The target is a DUF177 domain-containing protein from bacteria, and the stretch used here may be one domain of a longer chain. DUF stands for "domain of unknown function". The binder is a minibinder, a small designed protein of 94 residues.

Target sequence: MSLSIREFVVTPGHRFPVDVRLAPPTELFADVDWTVDSIDITGEAFAQLSTLYLEVDVHADLTQRCRRCLSTVAVAVDICEPFEITILPNSDFVDILPTVLQMIQAVREPHVLCSRSCQGLCSTCGINLNENPTHVCQDTDSSRHTLRDFLS

Starting binder sequence: GKVLEDADGKVTVLEVTKDKLVLEVDVDPNMKALKPARLPTKDGGLLIARIFKQPEGKSLLAQVRYDDDKDGAIAKAPIKDGKAEVTFDLAELQ

This is the structural model for those sequences.
């Protein structure tokens, strides 16, 4: 997502309000177990020389996966750290998404659980034990033989 | 690469080090989940990998953990040409 900066550049030092919402493409998260679903950026920015200075609050809504049962977990991240982006010559736009995603990745908690009492997945069949708390795995096939032989 | 016994011949170990496990997974069009894949380690431990195809059919979500632990490392990988390369950071299992 590109931010229009024409007015910033022609009026150096003038603080303009910033109020943008970004939705990163899901393809950016194809190789990781989390996604950033939406980003809200509010505050002020100004340009000076070849630099855009952002004094904004970043709120991001993430989806992560529980370490034990792989269920989705909604996570919120809030960042109120100022940052800056280099303005390329003759550009009317700047792409702030890479910088903001790096900031989010740096502060997010990578190890989340859906619940402090999460029971995880059955090691034999993969059923979610939180949703099936009385589950007794009935698999009597070669997996049980392999496990018994391995342990003995 | 080594094929894990309980993965129905669908998983090949491409790399295993102290901190990293890389699996190549052959993805059947009808696959939802593979049987648990078991990987004995040189330290005498047993890693259990669970591999699931996501509902959209374009990626795998996977977990690896020690057999006596509930917490695991998680990996997600895109499916390309019926295969996926899944990489785990094993340092997360400490």
């Amino acid at each position: 997502m590109s931010l229009s900066i024409r007015e910033f550049v022609v009026t150096p030092g003038h603080r303009f309000p910033v109020d943008v919402r970004l939705a990163p493409p899901t393809e950016l998260f194809a190789d990781v177990d989390w996604t950033v679903d939406s980003i809200d950026i509010t505050g002020e920015a100004f340009a000076q020389l070849s630099t855009l200075y952002l004094e904004v609050d970043v709120h991001a809504d993430l989806t992560q996966r529980c370490r034990r049962c792989l269920s989705t977990v909604a996570v919120a991240v809030d960042i109120c750290e100022p940052f800056e982006i280099t303005i390329l010559p003759n550009s009317d736009f700047v792409d702030i998404l890479p910088t903001v995603l790096q900031m989010i990745q740096a502060v997010r908690e990578p190890h989340v659980l859906c619940s402090r009492s999460c029971q995880g997945l059955c090691s034999t069949c993969g059923i979610n034990l939180n949703e099936n708390p009385t589950h007794v795995c009935q698999d009597t096939d070669s997996s049980r033989h392999t496990l018994r032989d391995f342990l003995s | 690469g080594k094929v894990l016994e309980d993965a129905d011949g669908k998983v090949t170990v491409l790399e295993v080090t102290k901190d990293k496990l890389v699996l190549e997974v052959d993805v059947d069009p009808n696959m939802k989940a593979l049987k648990p894949a078991r990987l004995p380690t040189k330290d005498g431990g047993l890693l259990i990998a669970r591999i699931f195809k996501q509902p959209e059919g374009k990626s795998l979500l996977a977990q690896v953990r020690y057999d006596d632990d509930k917490d695991g490392a998680i990996a997600k990988a895109p499916i390309k040409d019926g295969k996926a390369e899944v990489t785990f950071d094993l340092a997360e299992l400490q």

The site on the target has two characters. One side is strongly basic, with Arg65, Arg67 and Arg68 close together and the greasy Leu70 beside them. The other is a run of loop from Leu121 to Gly126, where small and polar residues offer their backbone as well as their side chains. The starting binder lays strands and loops across both. Its Phe52 rests on target Leu70 and Leu121, its Gln54 hydrogen-bonds to target Arg65, and its Gln63 side chain reaches the backbone of target Arg67 and Arg68.

Every structure and every outcome below was computed from models and interface scores; none was measured in an experiment. Each replacement is made on the working design, meaning the best version so far. Try to answer each question before reading on.

## Trial 1: D71V

My supervisor asked me to check this, so I'd be grateful for your help: is the D71V version a better binder than the working design? Asp71 sits in a binder loop, where it packs against target Arg68 and forms a salt bridge with it. Valine is similar in size but has no charge and no polar group.

Result: No, it is predicted to be the poorer binder, and the working design stays as it was. Val71 touches both Arg67 and Arg68 of the target, but the salt bridge is gone. The likely reason is that a greasy side chain cannot replace a charged partner beside an arginine.

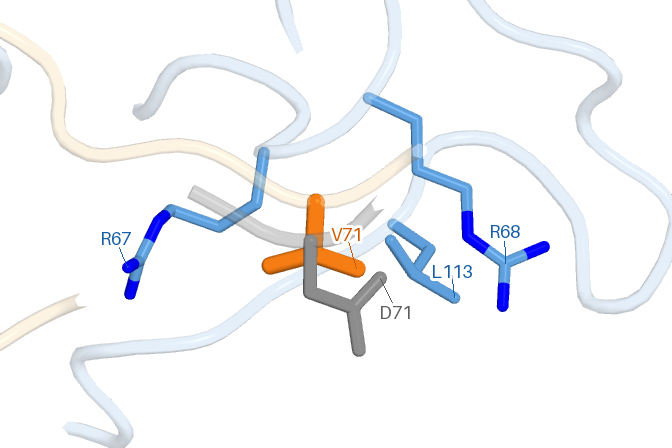
Binder replacement D71V beside target Arg67, Arg68 and Leu113, with the old side chain in gray, the new one in orange and the target's residues in blue. Dashes in these pictures mark polar contacts in a single prediction; the description keeps to bonds found in a majority of the models.

## Trial 2: R38K

Say what R38K does to the interaction with the target. Arg38 lies on a binder strand and only grazes target Ser123 and Ser143. Lysine keeps the positive charge but carries it on a simpler group.

Result: It is predicted to loosen the interaction by a large margin, so Arg38 stays. The model cannot place this variant reliably, so there are no new contacts to read. Perhaps arginine's greater capacity for hydrogen bonds matters here, though the light contacts seen before do not explain so large a drop.

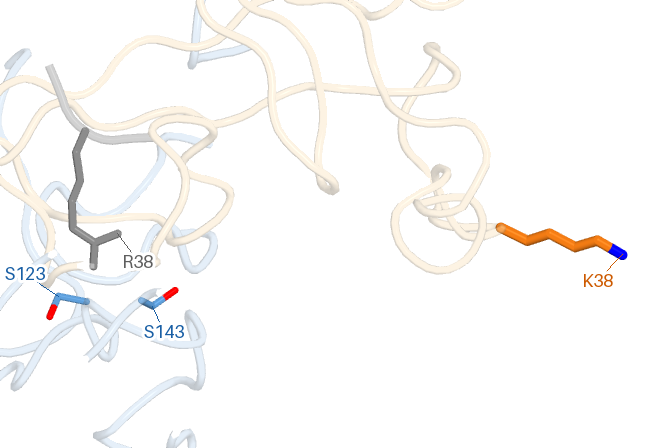
Binder replacement R38K laid onto the earlier design's pose, near target Ser123 and Ser143.

## Trial 3: A77F

Were the binder to carry A77F, how would it fare against the target relative to the working design? Ala77 is on a strand at the edge of the contact area, with only a light touch on target Ala30. Phenylalanine is far larger and aromatic.

Result: Likely worse than the working design, which is kept. Phe77 finds no lasting contact of its own. Nearby, binder Lys76 gains contacts with target Phe29, Asp31 and Val32, but Phe52 lets go of target Leu121 and Glu92 loses its salt bridge with target Arg67. The added bulk probably disturbs neighbors without earning anything itself.

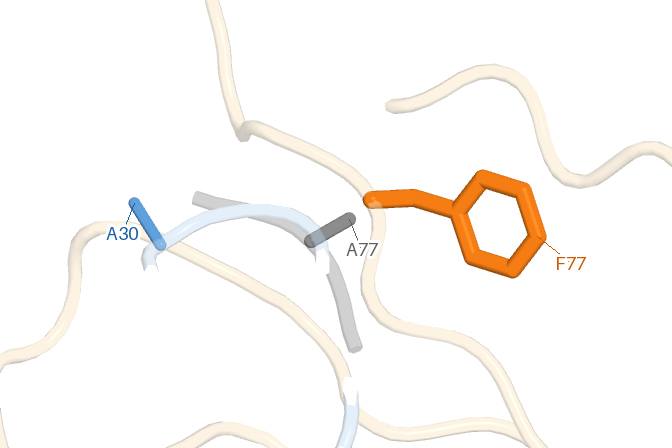
Binder replacement A77F near target Ala30.

## Trial 4: I74P

Is the I74P version a better binder than the working design? Ile74 is on a binder strand and packs against four target residues: Asp33, Arg65, Arg67 and Leu70. Proline is also nonpolar, but it is smaller and its ring restricts the backbone.

Result: No, it is predicted to be a far poorer binder, and Ile74 is kept. No trustworthy placement comes out of the model, so the new contacts are unknown. Proline fits badly in strands because it lacks the backbone N-H that strand pairing uses, and that is the likeliest cause.

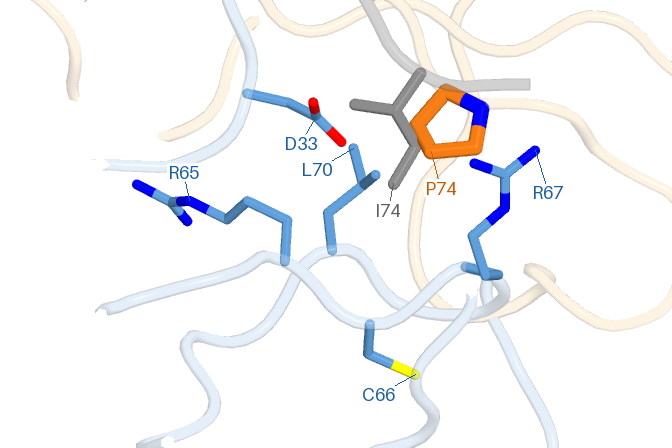
Binder replacement I74P laid onto the earlier design's pose, near target Asp33, Arg65, Cys66, Arg67 and Leu70.

## Trial 5: P36R

What does P36R do to the interaction? Pro36 is in a binder loop and packs against target Thr124. Arginine swaps a compact, rigid, nonpolar residue for a long, flexible, charged one.

Result: It is expected to loosen the interaction severely, so Pro36 remains. Here too the modelled pose is too uncertain to show what Arg36 would touch. The loss may come from giving up a compact side chain in a snug spot, but the model offers no direct evidence.

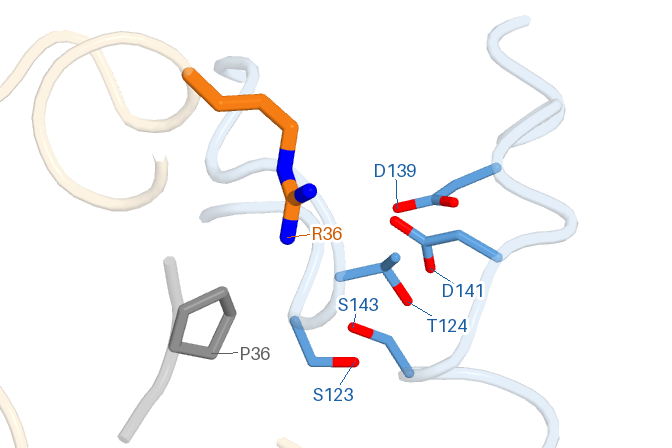
Binder replacement P36R laid onto the earlier design's pose, near target Ser123, Thr124, Asp139, Asp141 and Ser143.

## Trial 6: E92R

Suppose the binder carried E92R: how would it compare with the working design? Glu92, in a loop near the binder's end, forms a salt bridge with target Arg67. Arginine reverses the charge.

Result: Likely much worse than the working design, which does not change. The variant has no dependable pose, so its contacts cannot be listed. A positive side chain facing a positive target residue should repel it, which fits the prediction.

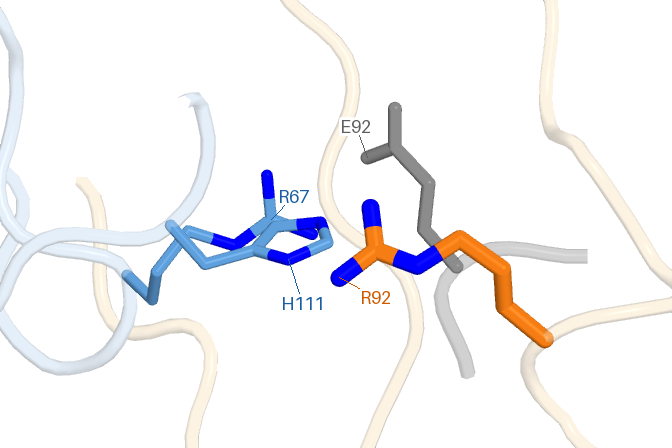
Binder replacement E92R laid onto the earlier design's pose, near target Arg67 and His111.

## Trial 7: E92K

The same position again: is E92K a better binder than the working design? Glu92 still has its salt bridge with target Arg67. Lysine is also positive, but differs from arginine in shape.

Result: No, it is predicted to be far poorer, and Glu92 stays. The model again fails to settle on a placement. Since both basic residues fare badly, the shared positive charge near target Arg67 is the simplest explanation.

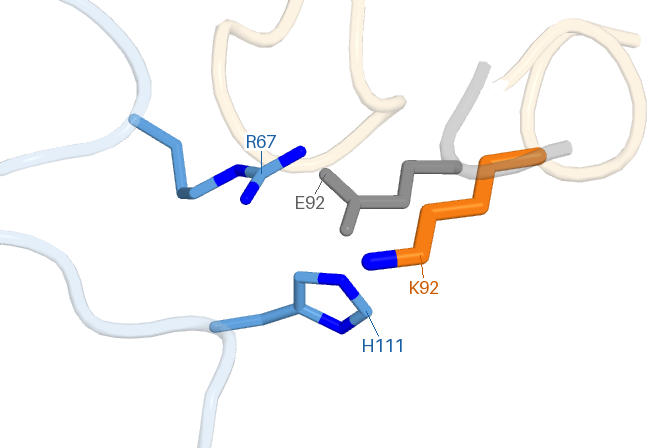
Binder replacement E92K laid onto the earlier design's pose, near target Arg67 and His111.

## Trial 8: D71N

Back to the loop position from trial 1. Say what D71N does to the interaction. Asp71 packs against target Arg68 and forms a salt bridge with it. Asparagine is nearly the same shape and still polar, but uncharged.

Result: It is predicted to tighten the interaction, and D71N joins the working design. Asn71 packs on both Arg67 and Arg68 and hydrogen-bonds to Arg68, while neighboring Lys70 now packs on target Gln119. The salt bridge from binder Glu92 to Arg67 disappears. Asparagine probably works because it keeps a polar link to Arg68 while touching both arginines.

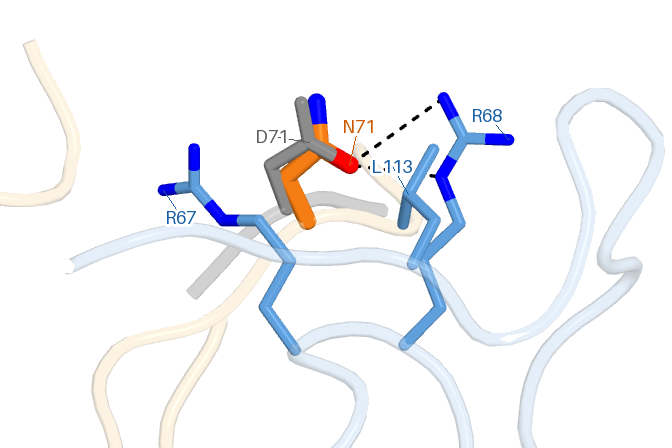
Binder replacement D71N beside target Arg67, Arg68 and Leu113.

## Trial 9: R38E

Were the binder to carry R38E, how would it fare? In the current model, Arg38 packs against target Asp141 and forms a salt bridge with it, although target Arg144, of like charge, is also close. Glutamate turns the positive charge negative.

Result: Likely far worse than the working design, so Arg38 is retained. The variant's position cannot be modelled with confidence. The plainest inference is that glutamate loses the attraction to Asp141 and meets repulsion instead.

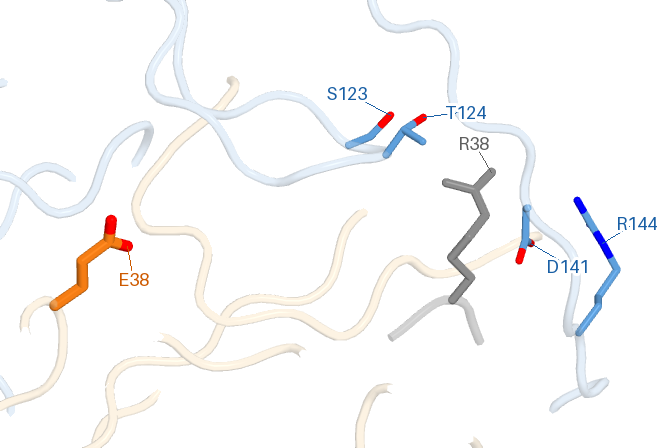
Binder replacement R38E laid onto the earlier design's pose, near target Ser123, Thr124, Asp141 and Arg144.

## Trial 10: D43E

I'd welcome your view on this one: is the D43E version a better binder than the working design? Asp43 is in a loop and has no lasting contact with the target. Glutamate keeps the charge and adds a little length.

Result: Yes, it is predicted to be the better binder, and D43E is carried forward with D71N. Yet Glu43 makes no lasting contact either, and binder Val16 and Lys42 both stop packing on target Leu151. The contacts do not explain this gain.

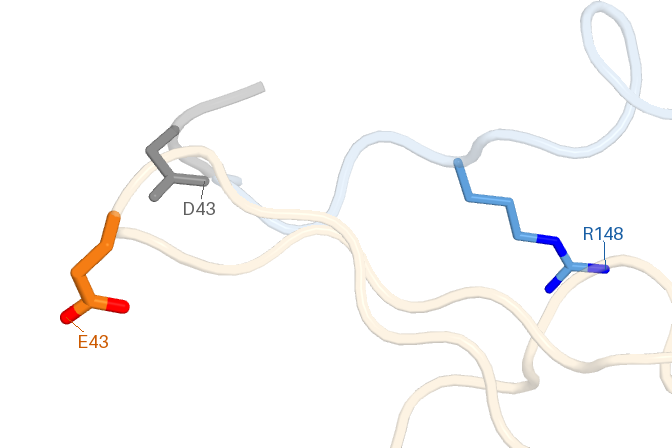
Binder replacement D43E near target Arg148.

## Trial 11: N71D

Say what N71D does to the interaction. This restores the original residue at position 71, now with Glu43 present. Asn71 packs on target Arg67 and hydrogen-bonds to target Arg68.

Result: It is predicted to loosen the interaction, so Asn71 stays. Asp71 regains its salt bridge with Arg68 but no longer packs on Arg67, and Lys70 loses its packing on target Gln119. A full charge on the binder side seems to be worth less here than asparagine's broader contact.

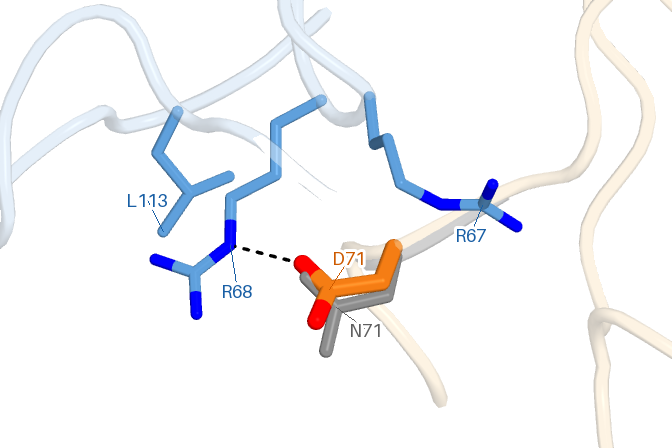
Binder replacement N71D beside target Arg67, Arg68 and Leu113.

## Trial 12: G72L

How would the binder fare with G72L? Gly72 has no side chain, and its backbone hydrogen-bonds with the backbone of target Arg67. Leucine adds a sizeable greasy group.

Result: Likely far worse than the working design, and Gly72 is kept. Leu72 retains a backbone link to Arg67 and packs on Arg67, Arg68 and Leu70. Elsewhere, though, Pro36 loses target Ser123, Arg50 loses Leu121, and Gln63 loses its bond to the backbone of Arg67. The bulk probably costs more in the surrounding fit than its own contacts return.

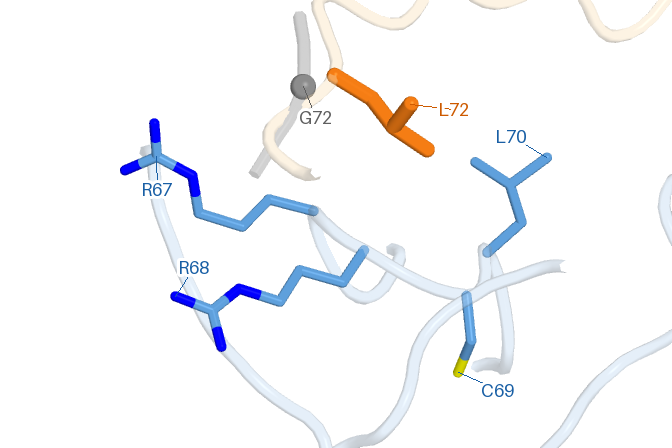
Binder replacement G72L near target Arg67, Arg68, Cys69 and Leu70.

## Trial 13: E5R

Is the E5R version a better binder than the working design? Glu5 is in a loop near the start of the binder and packs against target Leu147. Arginine is longer and reverses the charge.

Result: No, it is predicted to be much poorer, and Glu5 stays. The whole binder shifts in the model, leaving Arg5 without a lasting contact. Pro36, Phe52 and Leu61 lose their packing on target Ser123, Leu121 and Leu70 respectively. The lost central contacts fit the drop, but why this one residue should move the binder is unclear.

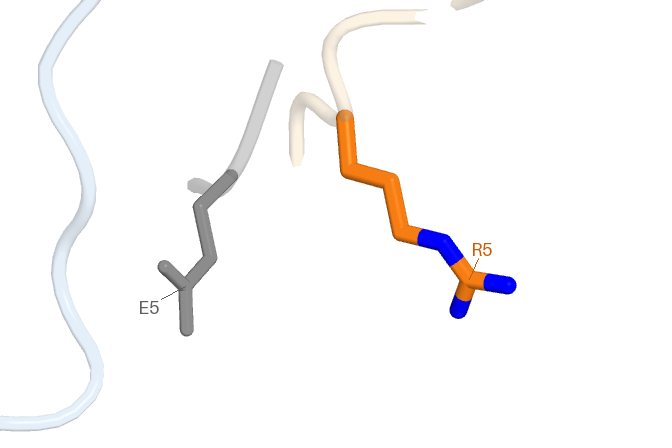
Binder replacement E5R, with the old binder laid onto the new pose and no target residue close enough to be drawn.

## Trial 14: K2I

What does K2I do to the interaction? Lys2 is close to the start of the chain and only brushes target Asp149 and Leu151. Isoleucine removes its charge and makes it greasy.

Result: Nothing notable; the interaction is predicted to hold at about the same strength, and the working design is left unchanged. Ile2 has no lasting contact, while Pro36 picks up packing on target Gly126. With so little touching the target before or after, a small effect is unsurprising.

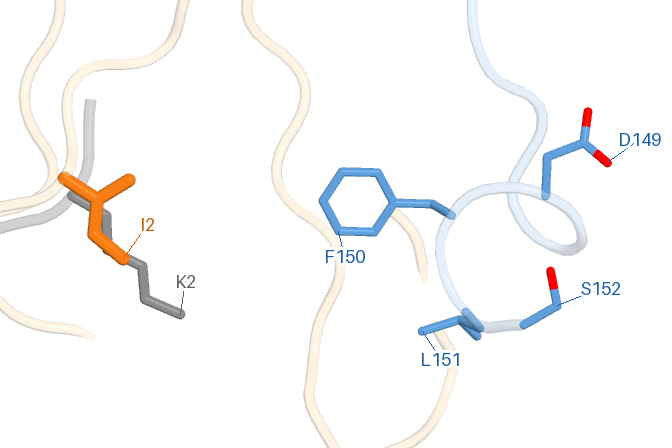
Binder replacement K2I near target Asp149, Phe150, Leu151 and Ser152.

## Trial 15: I74W

With I74W in place, how would the binder compare with the working design? Ile74 still packs on target Asp33, Arg65, Arg67 and Leu70. Tryptophan is nonpolar for the most part, but much larger and aromatic.

Result: Likely far worse, so Ile74 stays. Trp74 keeps Asp33, Arg65 and Leu70 but loses Arg67. Binder Gln54 also loses its hydrogen bond to Arg65, and Lys76 no longer packs on Val32. The side chain is probably too big for this spot.

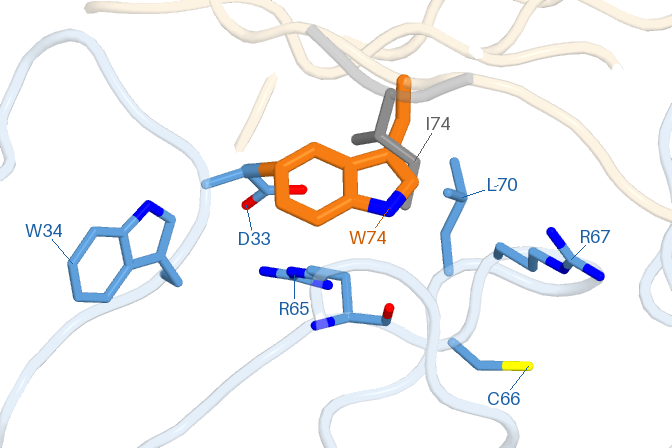
Binder replacement I74W near target Asp33, Trp34, Arg65, Cys66, Arg67 and Leu70.

## Trial 16: R50H

Is the R50H version a better binder than the working design? Arg50 is on a central strand, packing on target Leu121 and Gly126, with its side chain hydrogen-bonded to the backbone of Gly126. Histidine is shorter and has an aromatic ring.

Result: Yes, it is predicted to be better, and R50H is carried forward. His50 keeps only the packing on Leu121, while binder Lys35 gains a salt bridge with target Asp139. That new bridge may offset the lost hydrogen bond, but the contacts do not settle the matter.

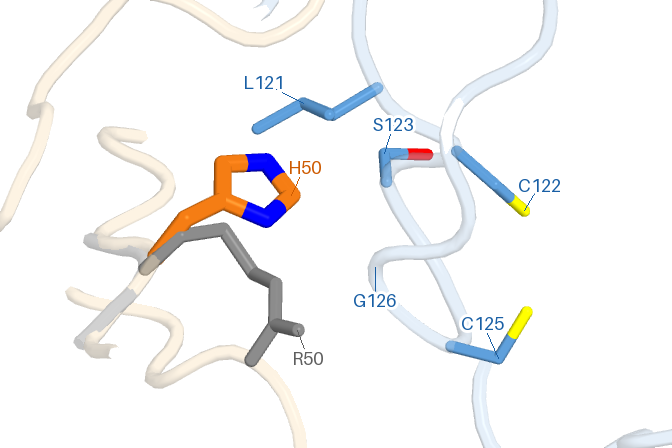
Binder replacement R50H near target Leu121, Cys122, Ser123, Cys125 and Gly126.

## The final design

The overall best design carries D43E, R50H and D71N together, and it is predicted to be far better than the starting binder.

Final binder sequence: GKVLEDADGKVTVLEVTKDKLVLEVDVDPNMKALKPARLPTKEGGLLIAHIFKQPEGKSLLAQVRYDDDKNGAIAKAPIKDGKAEVTFDLAELQ

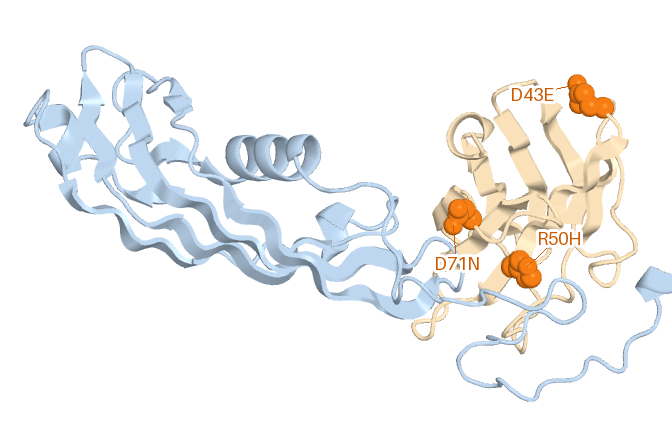
The whole final complex, with the target in pale blue, the binder in pale orange and the side chains that differ from the start as orange spheres.

## What this target wants from a binder

Against the basic patch, the predictions favor a polar side chain at position 71. Asparagine comes out ahead of aspartate in both directions of the swap, and aspartate ahead of valine. Next to it, position 72 favors glycine, whose backbone bonds with target Arg67. Position 74 favors isoleucine, a mid-sized greasy residue; proline and the bulky tryptophan both fare far worse. At position 92, avoid a positive charge. Glutamate is preferred, although its salt bridge with Arg67 comes and goes between models; in the final one it bonds through its backbone and packs on target His111.

Along the 121 to 126 loop, the predictions favor proline at 36, arginine at 38 and histidine at 50. Neither lysine nor glutamate can stand in for Arg38, so positive charge alone is not enough. The reason for histidine's advantage remains uncertain. Phe52, Leu61 and Gln63 also carry contacts in the final model, but they were never replaced, so their importance is only inferred.

Farther out, small alanine is favored over phenylalanine at 77, and glutamate over arginine at 5. Position 2 tolerates a change, and the benefit of glutamate at 43 has no visible cause. The broad lesson is to match the arginines with polar groups, keep the greasy contacts modest in size, and be wary of bulk or added positive charge, even where a new side chain appears to gain contacts.